# Mutating a minibinder against RidA

The target is the bacterial enamine deaminase RidA.

Target sequence: MKIISTPNAPTPAGHYSQAIVYGGVVYVSGMLGIDPEHPDADPGGAGRQTRQALANVAAVLEEAGADLNCIVRMTVFVSGHELWGEVNAAYAEVMGDHRPARAIVPVQSFRPPYLVEIVATATLGN

Starting binder sequence: GARDRRGRHLTPEEIALSDQIDALFRRMPELNQDEPNAGKQEDYRQIAAGERRPDENGGTPEHVARQAALYREIMERQERLQELYHQ

This is the structural model for those sequences.
């Protein structure tokens, strides 16, 4: 089991790792739209937060020897169903032609001002 | 194809474009509904690209054309973001 840690993604704020590699699979922890270089800055709206959250996932995957195209499962939590359009548009723009198994799941809220959290599972092979 | 932007936070230009896109979405509340409105995003994308006529979409053609023009502004900014990702 390999523990992933990179300064290019948000420092864990609790009892978890940024990702774990096991059996050729990368399990990425939930990523908020925090800019790791300016963690106190206003993260903006849901689309901007989605782009930053995916950048954070990509940074963790890179440290594990993977990239966004290696993702097989993506779960996107959004703070309210009314954000679906902004989040989906930003997600599709970043992911391009890659279409992993995906769910967008409305939840009631995150700690302010965050609106989006993304959990990813990727494979290193095959 | 797919763009992979490894280990990078948003640049100032990407932040500005992202904020502009979010502001444009706030002017199109029907696109910020739950998943049943996913078809509307595709309809407006097709109209903005000239692949679909506004009068094929239901509702008044003037309203549909106005919404498609706003979506074109979104698409232009998304294309710029994608160019920046491929640096």

All structures here are computed, and every binding outcome is a prediction drawn from them, not a measurement.

1. What does S18D do in the binder's first helix? Prediction: it greatly weakens binding. S18 lies against the target's R48 and R51, and the variant cannot be placed reliably. Aspartate looks like a natural partner for arginines, but fit may matter more than charge here.

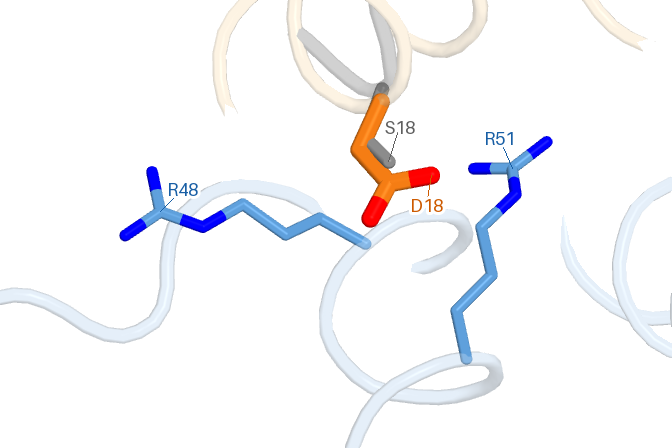
S18D overlaid on the parent pose near target R48 and R51, with the old side chain gray, the new one orange and target residues blue. Throughout, dashed lines are the polar contacts of just the one model drawn; the description keeps to bonds found in a majority of the models.

2. How does F25L, further along that helix, fare? Prediction: the modelled interaction gets weaker. The phenylalanine rests on target G85, E86 and A89, whereas leucine leaves the docking uncertain. Though still hydrophobic, it may cover this helical surface less well than a flat ring.

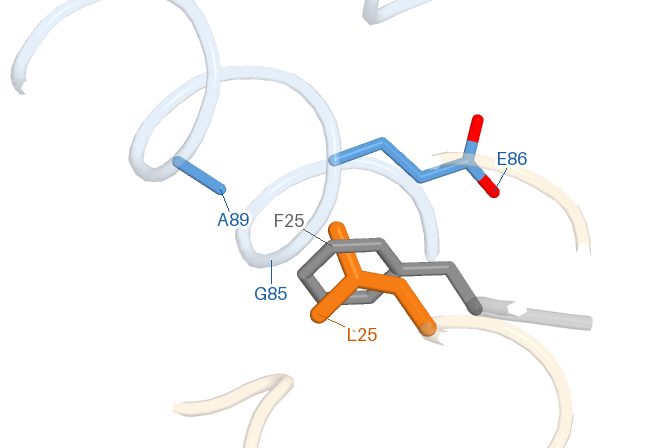
F25L beside target G85, E86 and A89.

3. What about S18A? Prediction: the mutation is very damaging. Alanine removes only the hydroxyl beside target R48 and R51, yet no dependable binding mode emerges. Together with S18D, this suggests that the site favors a small, neutral, polar group.

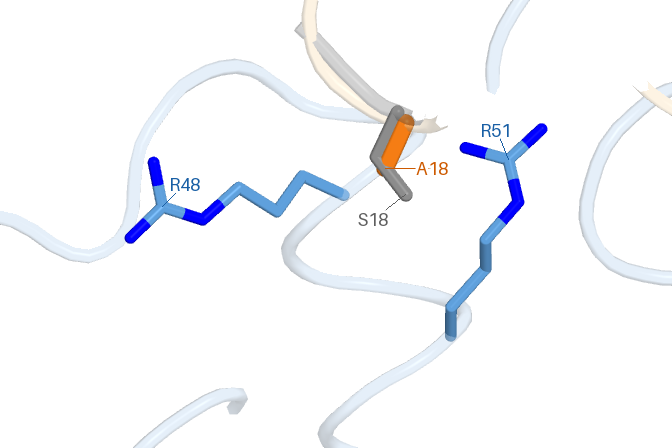
S18A overlaid on the parent pose, with target R48 and R51.

4. What follows from Q78H in the binder's third helix? Prediction: the variant ranks worse. Glutamine hydrogen bonds to the backbone of target A89 and leans on E93. The histidine complex is uncertain, perhaps because a rigid ring cannot put its donor where the flexible amide does.

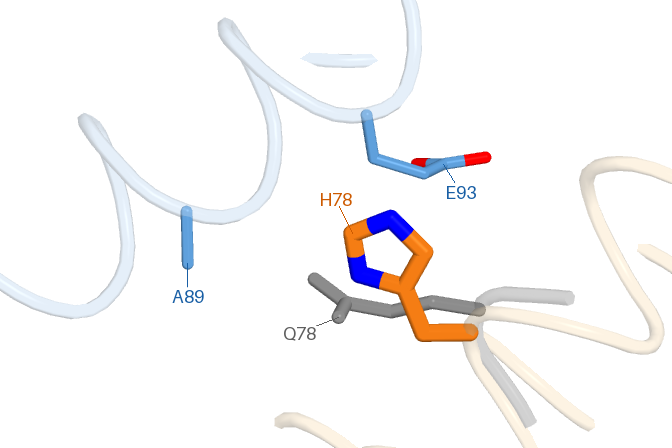
Q78H near target A89 and E93.

5. How do R3I, D22P and Y85F act together? Prediction: the effect is strongly negative, with no reliable placement. Binder R3 has no lasting contact, but D22 hydrogen bonds to the backbone of target G47 and R48, and binder Y85 to target E93. Proline would remove the carboxylate and could distort the helix, while phenylalanine lacks tyrosine's hydroxyl. Their separate costs are unknown.

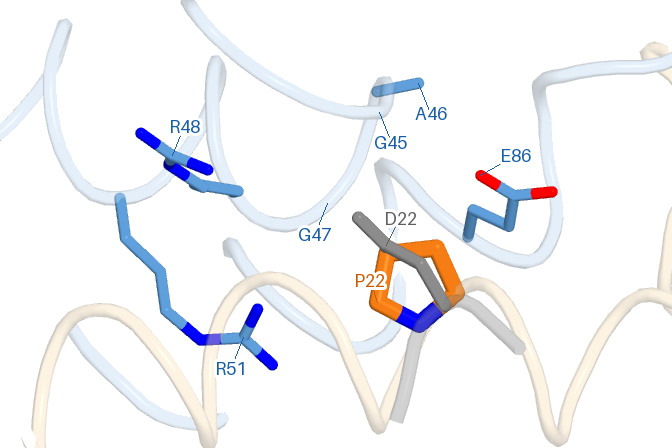
D22P overlaid on the parent pose, among target G45, A46, G47, R48, R51 and E86.

6. What happens with H9P in the binder's N-terminal loop? Prediction: the modelled interaction gets much stronger. Proline keeps histidine's packing against target D35, P36 and E37, although the hydrogen bond to E37 goes, as does binder R6's salt bridge to target D67. Those losses do not explain a gain, but proline may stiffen the loop in a useful shape. H9P joins the parent sequence.

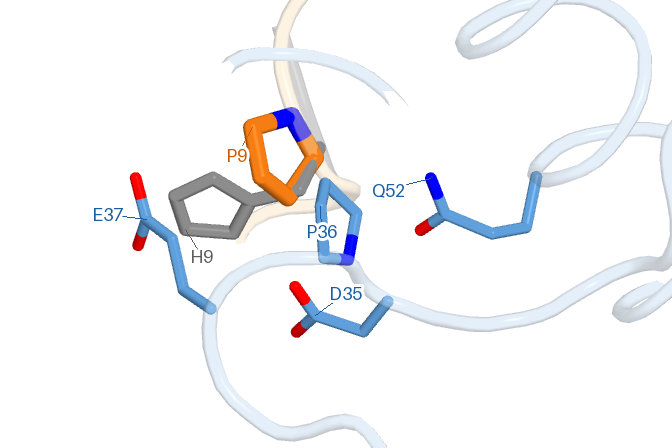
H9P with target D35, P36, E37 and Q52.

7. Does N57V, in another binder loop, change anything? Prediction: it ranks far worse. N57 has no steady contact with the target, yet the variant's placement becomes uncertain. The contacts offer no explanation.

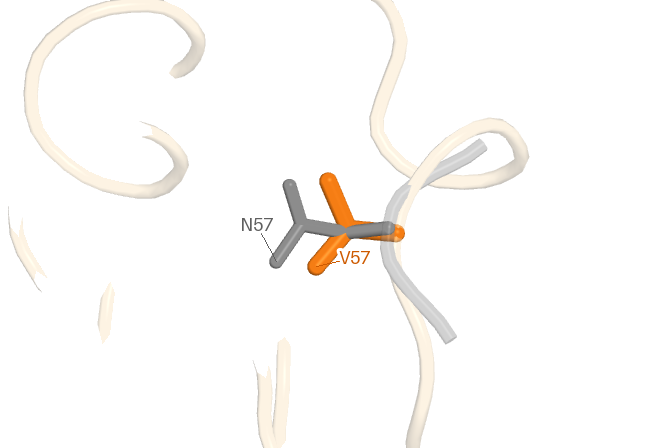
N57V overlaid on the parent pose, with no target residue close enough to draw.

8. What about D4P, D34R and N57V combined? Prediction: the set strengthens binding. Binder P4 now meets target D67 and N69, where aspartate had no stable partner. Binder D34 only grazed target H81 and W84, and neither R34 nor V57 holds a contact. Removing a negative charge near target D67 may help, but no variant isolates D4P. All three enter the parent sequence, including the N57V that ranks poorly alone.

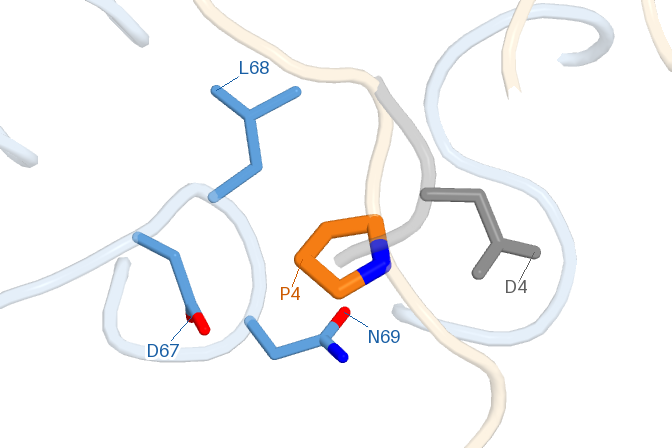
D4P beside target D67, L68 and N69.

9. Where do R6M, P9A and L81F leave the design? Prediction: the modelled interaction weakens. Binder M6 gains packing with target L68 and a backbone hydrogen bond to E62, but A9 loses target D35 and F81 loses target E93. New polar contacts form elsewhere, while binder P4 lets go of target D67 and N69, and binder R5 of target V94. The lost packing may outweigh the added bonds.

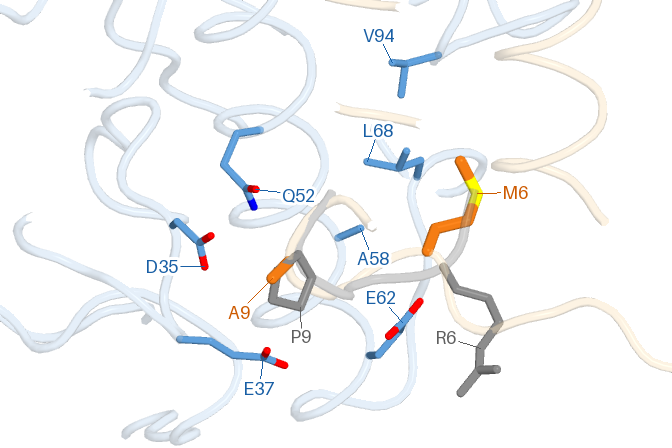
P9A and R6M with target D35, E37, Q52, A58, E62, L68 and V94.

10. What is the effect of F25K? Prediction: it is highly damaging. The ring sat against target E86 and A89, while lysine only brushes A89 and forms no salt bridge with E86. Binder D22 gains a salt bridge to target R51 but loses its hold on G45 and the G47 backbone. As with leucine, the missing aromatic surface is a plausible cause.

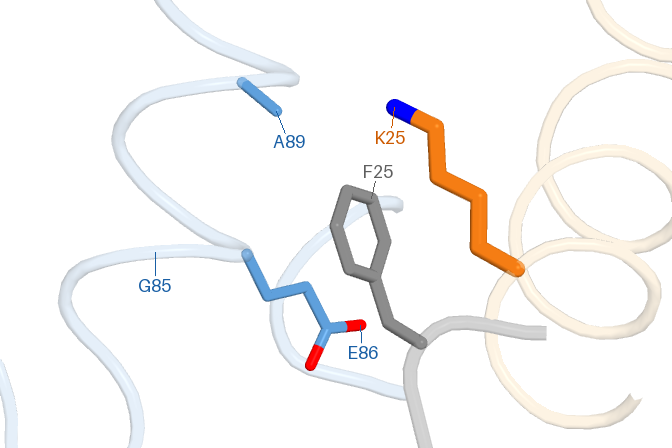
F25K near target G85, E86 and A89.

11. How does a variant with L10I, F25I and L81Q compare? Prediction: it ranks far below the parent sequence and has no convincing docked position. Binder L10 lies along target R51 and Q52, and binder L81 along target R51 and E93. Reshaping one leucine, making the other polar and removing the F25 ring could each disturb packing.

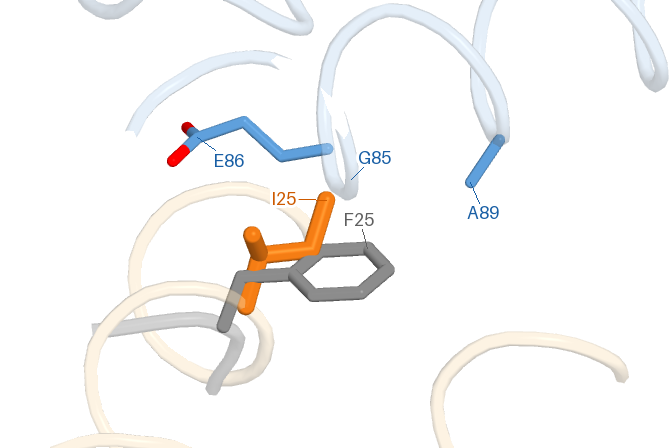
F25I overlaid on the parent pose, with target G85, E86 and A89.

12. What does Q78Y bring? Prediction: the effect on binding is negative. Tyrosine still touches target E93 but drops the hydrogen bond to the A89 backbone. Binder Q82 gains a hydrogen bond to target E93, while binder S18 loses contact with target R51. Like histidine, tyrosine seems a poor substitute for the slender amide.

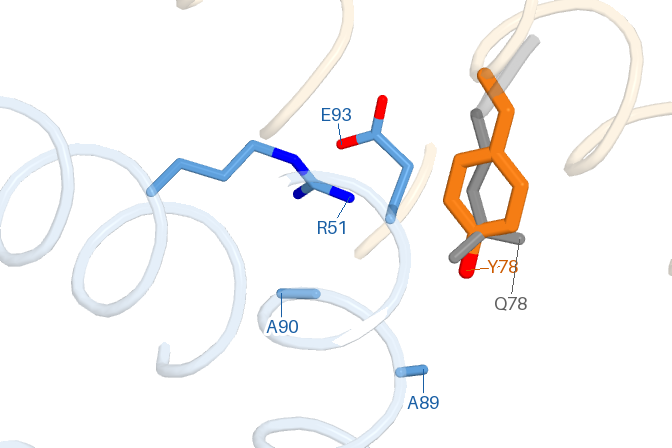
Q78Y among target R51, A89, A90 and E93.

13. How does L10E affect the complex? Prediction: binding weakens sharply. Leucine packs against target R51 and Q52, and its backbone hydrogen bonds to Q52. With glutamate, no trustworthy arrangement appears, suggesting that nonpolar contact matters more here than a charge opposite to the arginine's.

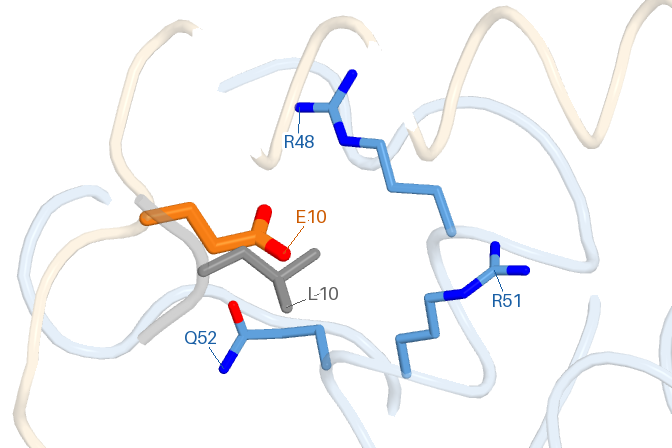
L10E overlaid on the parent pose, beside target R48, R51 and Q52.

14. What comes of I15A, D19R and Q41E? Prediction: the modelled interaction is far weaker, and its geometry is unclear. Target R48 normally has binder I15 for packing and D19 for a salt bridge. Alanine trims the first, and arginine reverses the charge of the second. Q41E also puts an acid near target E86, which glutamine only skims. Any of these could contribute.

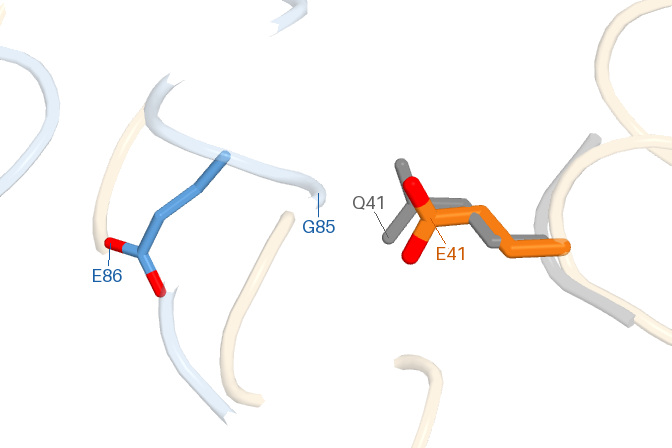
Q41E overlaid on the parent pose, near target G85 and E86.

15. Does Q33A, late in the binder's first helix, make a difference? Prediction: it is advantageous. Neither glutamine nor alanine keeps a contact with the target, so the interface does not account for the gain. Q33A is carried into the parent sequence.

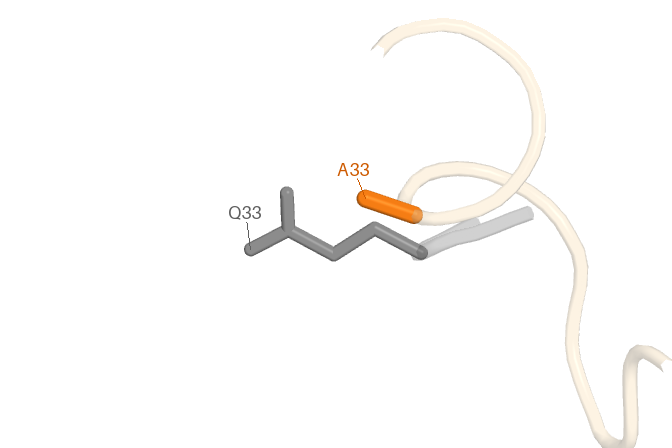
Q33A, with no target residue near enough to show.

16. And I21R, in the middle of that helix? Prediction: the variant ranks much worse. Isoleucine only lightly touches target R51 and E93, and with arginine the binding mode is unresolved. A long, positive side chain may crowd or repel target R51.

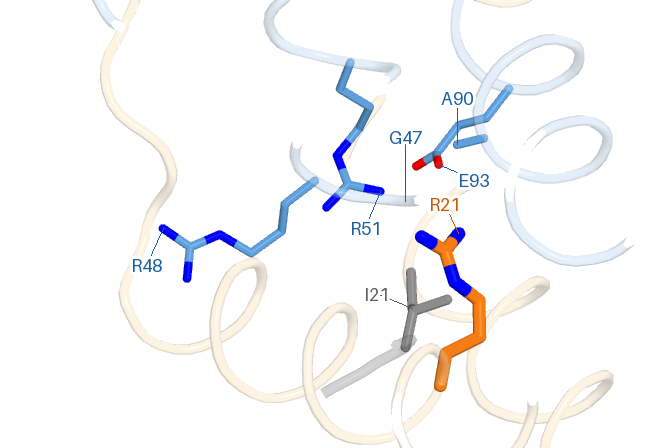
I21R with target G47, R48, R51, A90 and E93.

17. What results from G7I, I15A and Y85H? Prediction: the combination is severely damaging, leaving no well-defined complex. The backbone of binder G7 hydrogen bonds to target E62, possibly in a shape that isoleucine cannot adopt. I15A shrinks a partner of target R48, and Y85H replaces the ring lying on target E93 and V94. The loss cannot be assigned to one mutation.

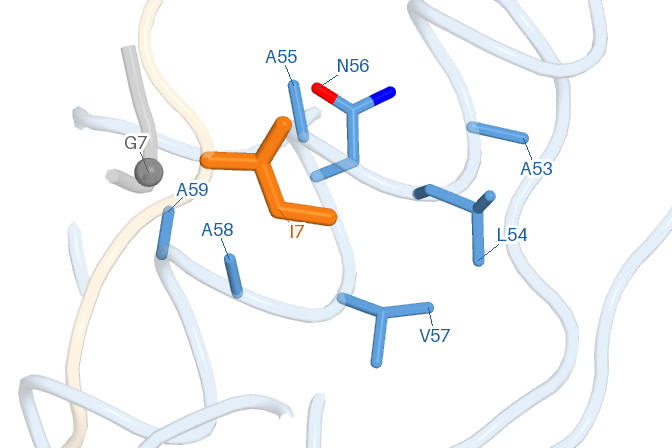
G7I overlaid on the parent pose, alongside target residues A53 through A59.

The best-ranked design is variant 15, which carries D4P, H9P, Q33A, D34R and N57V. It ranks far better than the start, and its interface is predicted with confidence.

Final sequence: GARPRRGRPLTPEEIALSDQIDALFRRMPELNAREPNAGKQEDYRQIAAGERRPDEVGGTPEHVARQAALYREIMERQERLQELYHQ

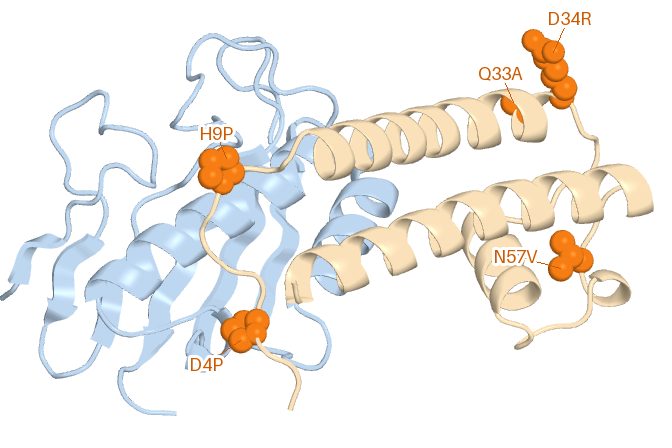
The final complex, with the target pale blue, the binder pale orange and side chains that differ from the start as orange spheres.

Against RidA, the predictions favor a binder loop with proline at position 9 to meet target D35, P36 and E37, and leucine at 10 against target R51 and Q52. Binder P4 and G7 add contacts with target D67, N69 and E62, though neither position is varied alone.

In the first helix, they favor serine at 18 beside target R48 and R51, and phenylalanine at 25 over target E86 and A89. The best design also keeps nonpolar I15 and acidic D19 around target R48, with binder D22 bonding to the backbone of target G47 and R48. In the third helix, glutamine is preferred at 78 for reaching the target's A89 backbone, while binder L81, Q82 and Y85 surround target E93.

The predictions disfavor new charges at binder positions 10, 18, 21 and 25, even with an opposite charge nearby on the target. They also argue against removing the hydroxyl at 18, giving up the ring at 25, or placing a ring at 78.